# Reading an antibody interface with a DUF3081 protein

The target, a DUF3081 domain-containing protein from Colwelliaceae: MSTINISHYLYVFNHLLDKGVNREGKRHCGELSVWHDMDGYTCYIGYKDLTMSLYFHNRFAYDYQDESTLKAFMLLIDNTFKKLSVR

The starting antibody Fv: VH: QVQLQQPGAELVKPGASVKLSCKASGYTGFINFMHWVKQRPGRGLEWIGRIDLTTGEVAYNEKFKSKATLQVDKPSSTAYMQLSSLTSEDSAVYYCARQIIGLTDAEIYWGQGTTLTVSS VL: QAVVTQESALTTSPGETVTLTCRSSTGAVTTGNHANWVQEKPDHLFTGLIGGTSSRNPGVPARFSGSLIGDKAALTITGGQTEDEAIYFCALSYNGHQVFGGGTKLTVL

In silico complex, binder last:
């Protein structure tokens, strides 16, 4: 359905993992949260009730209820990436 | 080029503690773990645990949970393993091994190892 | 506690293809075990070869490949070289906990 640049998502993920506030094993910044599994091969980004799974070999999946939540998430990630990469 | 620097040898007395270092450099990756591995002659390799170099979160082999403490100093990119209450069973070569997981690549780099001798 | 098993020794010749295997006591090895392979040469020189089942470290020759074959992880050396004589360890991840095999001594004659 959606076309994404997964490297942008991982860039945002890595920044939030480093700078986010730890709560119950997740790193939080604003409405975004990030975490990874014990192996480190699956990364997660949370936004409200949406969870994005980022798998090894450029694979991903979303778990969400409302399409408007997905669209807001994708916009938030894109905007966050742009802010972080402007230097 | 990923590089890991470990001291070559440590000589310590039984009952003491030692803190082994592993300095990491030359990397760009998304997930970065530092694993620690024990090697004794004729006994193969034993995984001690790993630390997330970004978050400082640890996972231990239960066998080593009361023996080893893993730490990271993020500004210097240096991982540490402290071994407590040393006995002759702790004499071994200890390696750090850095795991880097990116979009399409999963890489692992080994240090040269530190030879620990526990001797009275 | 999982046990990871490797051939204790294998012999090959220059130019031949050899496959080393890595078996789990808990069942079939899957990509979820993220098999990795490391080469040990004299004086404790460890070189990482393969991670995540099949991902080759930068600078590792293309003759080294990692895969799943049957119920095992495998390291295949296609067209082996004399300098490939070494001990090869695999490790399997079980929810992030690493378990090493006993190592395979590869002799190249």
């Amino acid at each position: 359905m959606s076309t994404i640049n997964i490297s942008h998502y991982l860039y945002v993920f890595n920044h939030l993992l480093d700078k986010g506030v730890n709560r119950e094993g997740k790193r939080h910044c604003g409405e975004l949260s990030v975490w990874h599994d014990m192996d480190g091969y699956t990364c997660y980004i949370g936004y409200k009730d949406l969870t994005m799974s980022l798998y090894f070999h450029n694979r991903f999946a979303y778990d969400y209820q409302d399409e408007s939540t997905l669209k807001a998430f994708m916009l938030l990630i894109d905007n966050t990436f742009k802010k972080l990469s402007v230097r | 080029q990923v590089q890991l620097q470990q001291p070559g040898a440590e000589l310590v007395k039984p009952g003491a503690s030692v803190k082994l270092s592993c300095k990491a450099s030359g990397y760009t990756g998304f997930i970065n773990f530092m694993h620690w591995v024990k090697q004794r002659p004729g006994r193969g390799l034993e995984w001690i645990g790993r630390i997330d170099l970004t978050t400082g979160e640890v996972a231990y082999n239960e066998k080593f949970k009361s023996k080893a403490t893993l730490q990271v100093d993020k500004p210097s990119s240096t991982a540490y393993m402290q071994l407590s209450s040393l006995t002759s069973e702790d004499s071994a070569v200890y390696y750090c091994a850095r795991q880097i997981i990116g979009l399409t690549d999963a890489e692992i780099y080994w240090g040269q190892g530190t030879t620990l001798t526990v001797s009275s | 506690q999982a046990v990871v098993t490797q051939e204790s020794a294998l012999t090959t010749s220059p130019g031949e293809t050899v496959t080393l295997t890595c078996r789990s006591s808990t069942g079939a090895v899957t990509t979820g075990n993220h098999a990795n392979w490391v080469q040990e040469k004299p004086d404790h020189l460890f070189t990482g070869l393969i991670g995540g089942t099949s991902s080759r470290n930068p600078g590792v020759p293309a003759r080294f490949s990692g895969s799943l074959i049957g119920d095992k992880a495998a390291l295949t050396i296609t067209g082996g070289q004399t300098e490939d004589e070494a001990i090869y360890f695999c490790a399997l991840s079980y929810n992030g906990h690493q378990v090493f095999g006993g190592g395979t001594k590869l002799t190249v004659l």

Antibody residues carry H: (heavy) or L: (light) and are numbered sequentially along each chain; target residues have no prefix. The site spans a helical face (Leu10, Phe13, Asn14, Leu17, Asp18), strand residues including Arg27, His36, Cys43 and Asn58, and loops at Met38–Tyr41 and Phe56–His57.

Every structure and binding outcome here is computed, not measured. Each round makes swaps in the reference, the best design so far, and is compared with it.

## The heavy-chain loops and their light-chain neighbors

What does H:T104D do in CDR-H3, where H:Thr104 only grazes Phe56, His57 and Asn58?

It is predicted to improve binding and is carried forward. The aspartate lies against His57 and hydrogen-bonds to it, so a carboxylate probably suits this polar edge better than a hydroxyl.

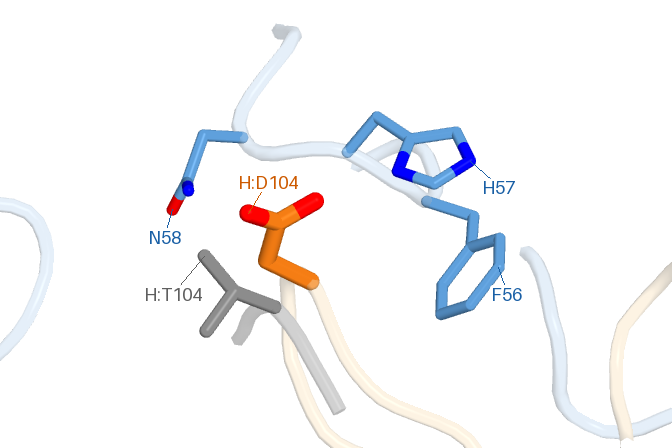
H:T104D beside Phe56, His57 and Asn58, with the old side chain gray, the new one orange and target residues blue. These views use one predicted model apiece and draw its polar contacts as dashes; a bond that most other predictions lack is treated as absent in the text.

In CDR-H1, H:Thr28 has no lasting contact, while H:Phe30 rests on Leu10, Phe13, Asn14 and Cys43. How does H:T28G + H:F30L fare?

The pair is predicted to bind more tightly and becomes the reference. H:Leu30 keeps Leu10, Phe13 and Cys43, while H:Gly28 has no partner. Leucine may fit this hydrophobic patch more neatly, or glycine may relax the loop.

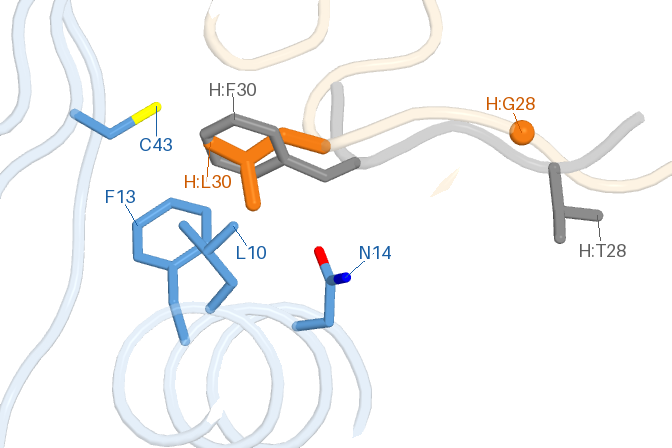
H:T28G + H:F30L, with Leu10, Phe13, Asn14 and Cys43.

What follows from L:H34Y + L:N95G, given that L:His34 lies against Asp39 and Tyr41, and L:Asn95 against Met38?

The swaps are predicted to impair binding and are dropped. L:Tyr34 keeps both neighbors, but L:Gly95 only brushes Met38 and Asp39. Either the lost packing or tyrosine's bulk could be responsible.

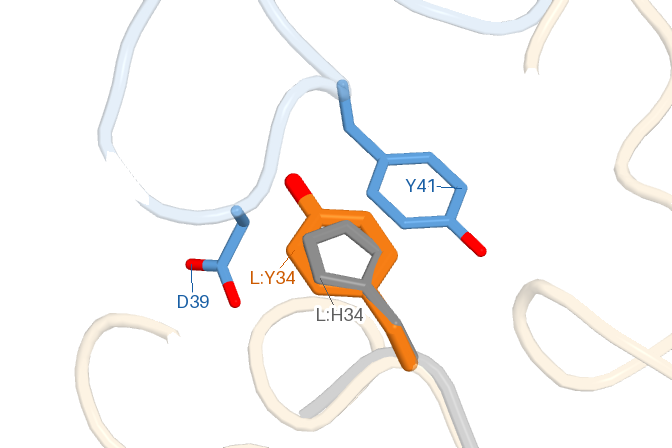
L:H34Y beside Asp39 and Tyr41.

H:Ile31 contacts Phe13, His36, Gly40 and Cys43, H:Asp105 skims Phe56, and L:Thr31 has no regular partner. What does H:I31V + H:D105I + L:T31E do?

It is predicted to stabilize the complex, and all three swaps join the reference. H:Val31 keeps His36 and Gly40, H:Ile105 skims Phe56, and L:Glu31 grazes His57. Hydrogen bonds form from the H:Gly29 backbone to Asn14 and from L:His34 to Asp39, and H:Leu103 reaches Leu54. However, H:Asp104 loses His57 and H:Ile101 loses Phe56. The interface seems to resettle, and no single swap can take the credit.

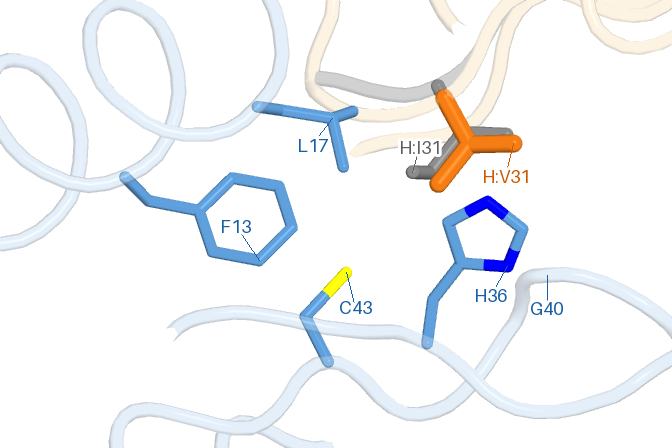
H:I31V among Phe13, Leu17, His36, Gly40 and Cys43.

## Around the helical face and His36

How does H:D52G + L:G32L fare, when H:Asp52 in CDR-H2 hydrogen-bonds to His36 and L:Gly32 hardly meets Asp39?

Predicted binding is about the same, so the reference stands. H:Gly52 loses the contact and L:Leu32 remains marginal, suggesting that the His36 bond is dispensable.

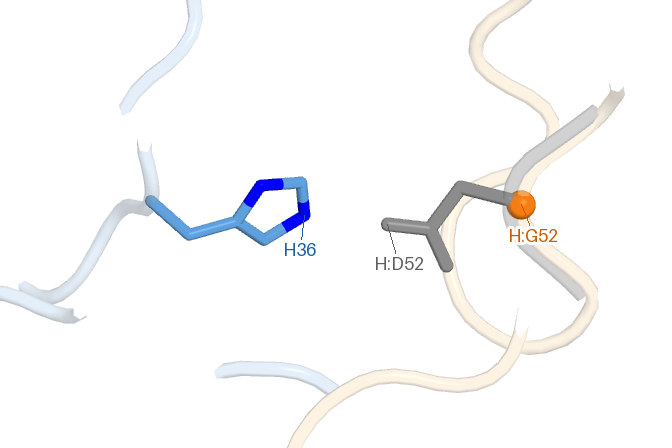
H:D52G beside His36.

The H:Gly29 backbone bonds to Asn14, and H:Leu30 covers Leu10, Phe13 and Cys43. What comes of H:G29I + H:L30W?

By the model, this design is less likely to bind. H:Ile29 meets Tyr11 instead of Asn14, and H:Trp30 retains only Leu10. H:Leu103 loses Leu54, although H:Asp104 regains its His57 bond. The added bulk may keep the loop from seating.

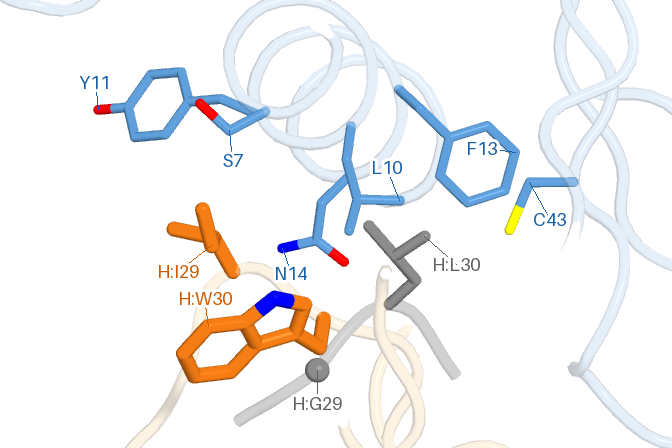
H:G29I + H:L30W near Leu10, Tyr11, Phe13, Asn14 and Cys43.

What about H:T55H, where H:Thr55 sits against Leu17 and Arg27 and bonds to Arg27 through its backbone?

This lone swap is predicted to destabilize the complex greatly. H:His55 keeps both neighbors but lacks the backbone bond. The H:Glu57 salt bridge to Arg27 and the H:Gly29 bond to Asn14 also vanish. The ring probably needs more room than this spot offers.

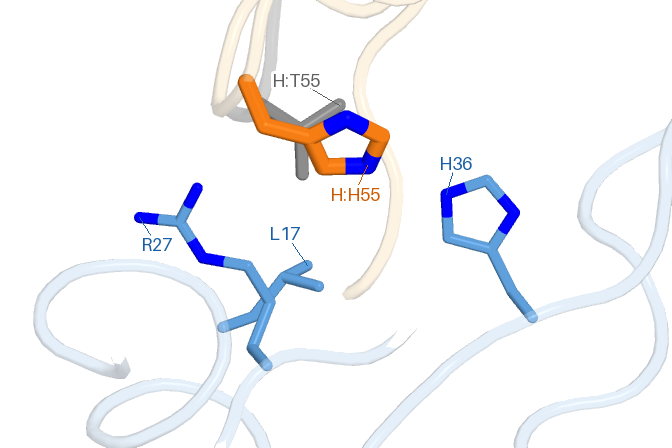
H:T55H with Leu17, Arg27 and His36.

## CDR-H3 and CDR-H1

H:Gly102 brushes Phe56, and H:Asp104 leans on Asn58. What does H:G102R + H:D104R do?

It is predicted to bind far more weakly. H:Arg104 still meets Asn58, but H:Arg102 finds no steady partner. The Asn14 bond, Arg27 salt bridge and Leu54 packing go, despite added bonds from L:Ser93 and L:Gly96 to Asp39. Bulk, positive charge or the loss of glycine's flexibility could each contribute.

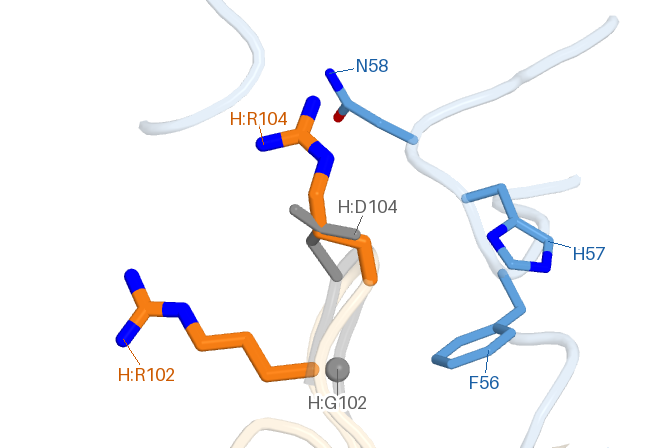
H:G102R + H:D104R beside Phe56, His57 and Asn58.

H:Gly28 has no partner, H:Leu30 covers Leu10, Phe13 and Cys43, and H:Val31 meets His36 and Gly40. What if H:G28T + H:L30F + H:V31I restores the starting CDR-H1?

The reversal is predicted to impair binding. H:Phe30 holds only Leu10, while H:Ile31 meets Phe13, His36 and Cys43. The H:Asp104 bond to His57 returns, and Leu54 packing is lost. The three reference residues appear to matter as a group, perhaps because smaller side chains seat better together.

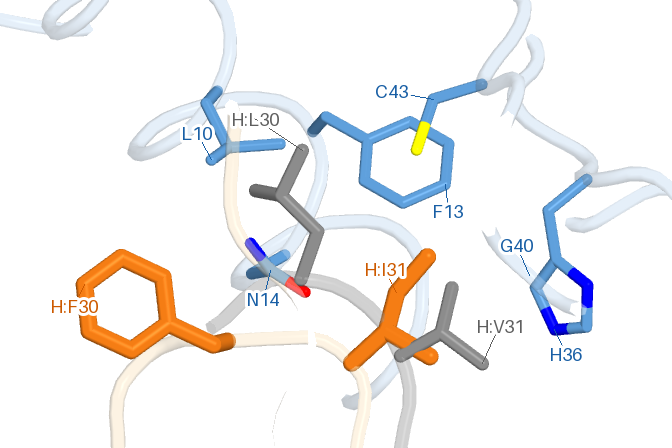
H:L30F + H:V31I among Leu10, Phe13, Asn14, His36, Gly40 and Cys43.

## CDR-H2 and the surrounding loops

What results from H:R50Q + L:G32L, where H:Arg50 hydrogen-bonds to the Met38 backbone and L:Gly32 grazes Asp39?

Predicted binding hardly changes, and neither swap is kept. H:Gln50 makes the same kind of bond and L:Leu32 stays peripheral, so arginine's charge seems unnecessary.

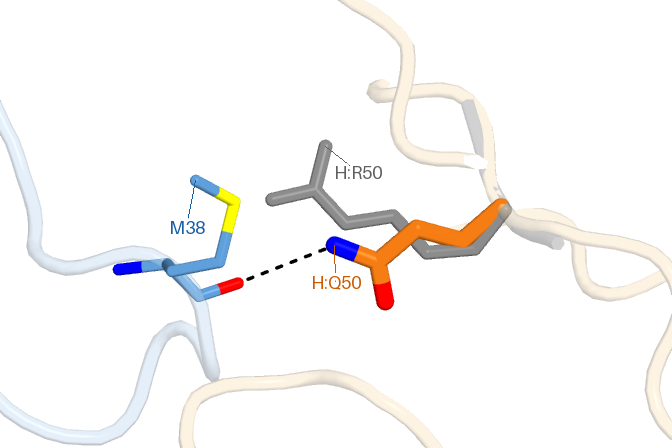
H:R50Q beside Met38.

With H:Leu30 on Leu10, Phe13 and Cys43, and H:Asp52 bonded to His36, how does H:L30Y + H:D52A fare?

The model makes it less likely to bind. H:Tyr30 meets Leu10 and Asn14, and H:Ala52 has no stable contact. The Arg27 salt bridge breaks, the His57 bond returns, and Asp39 trades its bond with L:His34 for bonds with L:Ser93 and L:Gly96. Since an earlier round tolerates losing H:Asp52, tyrosine is the likelier cause.

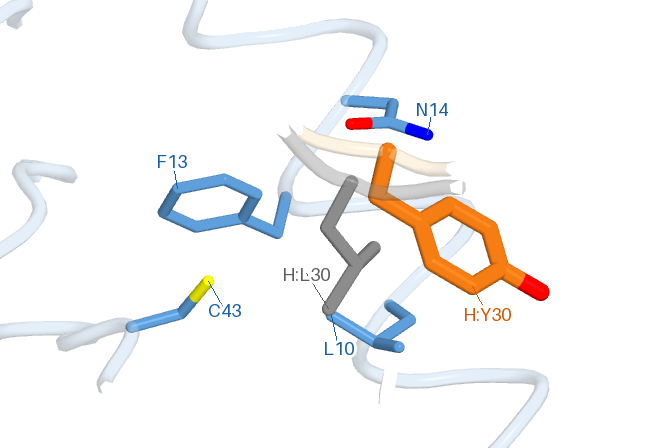
H:L30Y with Leu10, Phe13, Asn14 and Cys43.

H:Thr54 rests on Leu17 and Asp18, H:Gly102 skims Phe56, and H:Asp104 meets Asn58. What does H:T54I + H:G102W + H:D104N bring?

It is predicted to impair binding severely. H:Ile54 keeps its neighbors and H:Asn104 touches His57 and Asn58, but H:Trp102 settles on nothing. H:Leu103 loses Leu54 and its backbone bond to Asn58, and the Asn14 bond disappears. Both rounds replacing H:Gly102 suggest that bulk there distorts CDR-H3, though both also change H:Asp104.

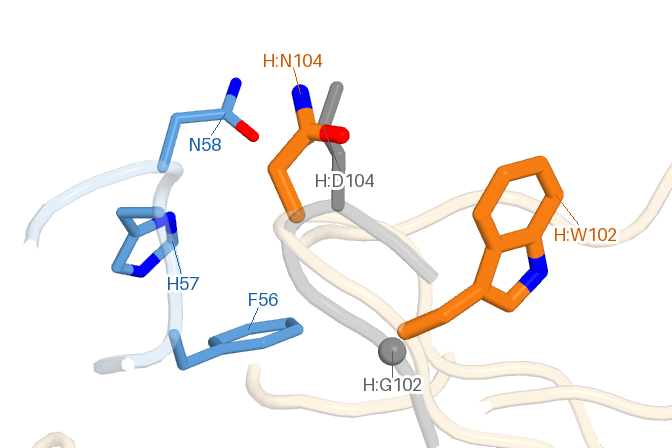
H:G102W + H:D104N beside Phe56, His57 and Asn58.

H:Leu30 covers Leu10, Phe13 and Cys43, H:Phe33 lies on His36, Asp39 and Gly40, and L:Gly96 brushes Met38 and Asp39. What happens with H:L30I + H:F33W + L:G96F?

This variant is far less likely to bind, by the model. No reliable arrangement of the complex emerges, so contacts cannot explain the result. Crowding around Asp39 by two larger rings is one possibility.

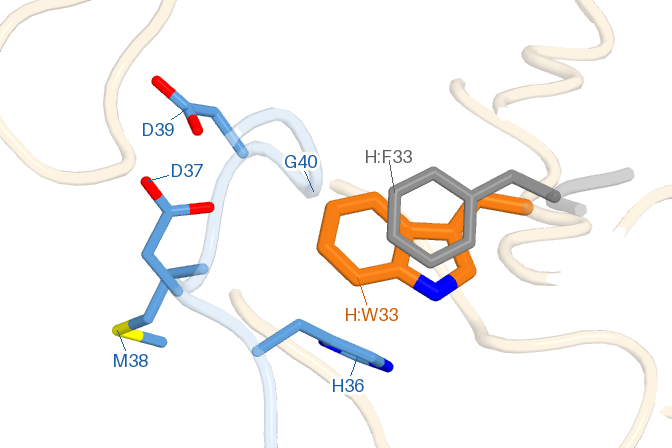
H:F33W beside the target stretch from His36 to Gly40.

H:Glu57 forms a salt bridge with Arg27, and L:Gly96 grazes Met38 and Asp39. H:Leu103 nestles against Leu10, Leu54 and Asn58, pairing its backbone with those of His57 and Asn58. How does H:E57V + H:L103E + L:G96L fare?

The combination is predicted to destabilize the complex severely. Its placement is too uncertain to read contacts from. Putting a charge among leucines is plausibly costly, but the other swaps may also contribute.

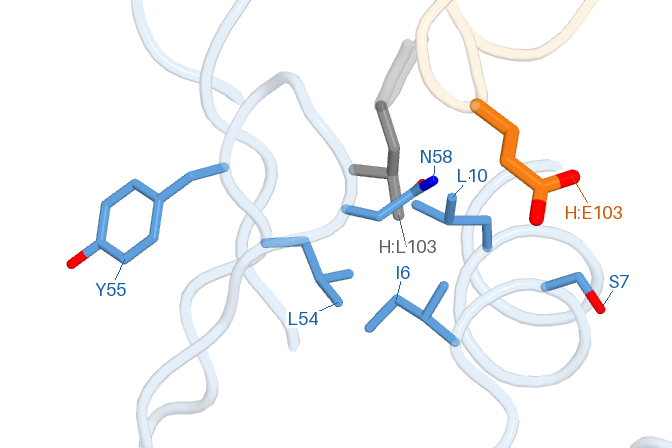
H:L103E among Ile6, Ser7, Leu10, Leu54, Tyr55 and Asn58.

What does H:R50L do, given the hydrogen bond from H:Arg50 to the Met38 backbone?

It is predicted to bind about as tightly, and the reference stays. H:Leu50 makes no lasting contact, which suggests that this bond contributes little.

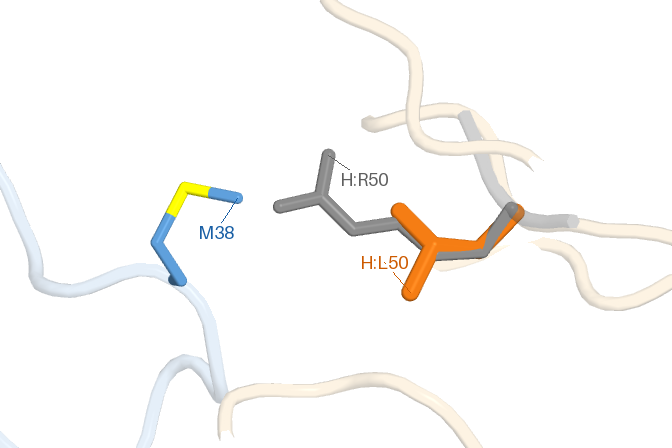
H:R50L beside Met38.

## The whole interface

The best design comes from the fourth round and is predicted to bind far more tightly than the start. It carries H:T28G + H:F30L + H:I31V + H:T104D + H:D105I + L:T31E.

Its sequences: VH: QVQLQQPGAELVKPGASVKLSCKASGYGGLVNFMHWVKQRPGRGLEWIGRIDLTTGEVAYNEKFKSKATLQVDKPSSTAYMQLSSLTSEDSAVYYCARQIIGLDIAEIYWGQGTTLTVSS VL: QAVVTQESALTTSPGETVTLTCRSSTGAVTEGNHANWVQEKPDHLFTGLIGGTSSRNPGVPARFSGSLIGDKAALTITGGQTEDEAIYFCALSYNGHQVFGGGTKLTVL

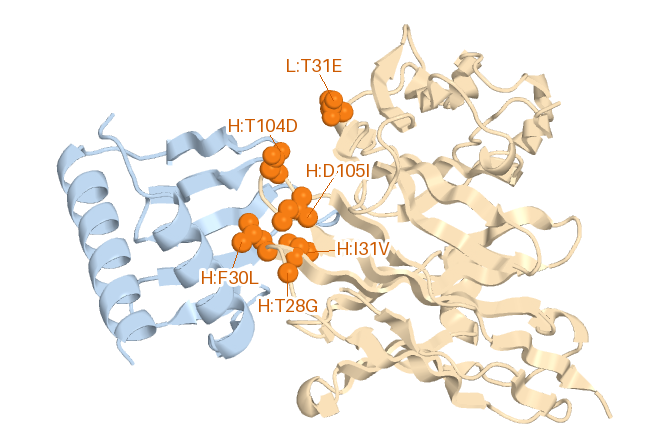
The final complex, with the target pale blue, the binder pale orange and side chains that differ from the start as orange spheres.

The predictions favor modest aliphatic side chains on the hydrophobic surface: H:Leu30 on Leu10, Phe13 and Cys43, with H:Val31 alongside, and H:Leu103 against Leu10 and Leu54, its backbone paired with His57 and Asn58. At Arg27, they favor compact H:Thr55 beside acidic H:Glu57.

Around the Met38–Tyr41 loop, the favored design keeps aromatic H:Phe33, hydrophobic H:Ile101, and polar L:His34 and L:Asn95. H:Asp104 is preferred to threonine, although its His57 bond does not persist. The hydrogen bonds of H:Arg50 and H:Asp52 each appear optional.

The clearest thing to avoid is histidine in place of H:Thr55. On the evidence of combined swaps, the predictions also disfavor aromatic replacements for H:Leu30, a negative charge in place of H:Leu103, and bulky substitutes for H:Gly29, H:Gly102 or L:Gly96.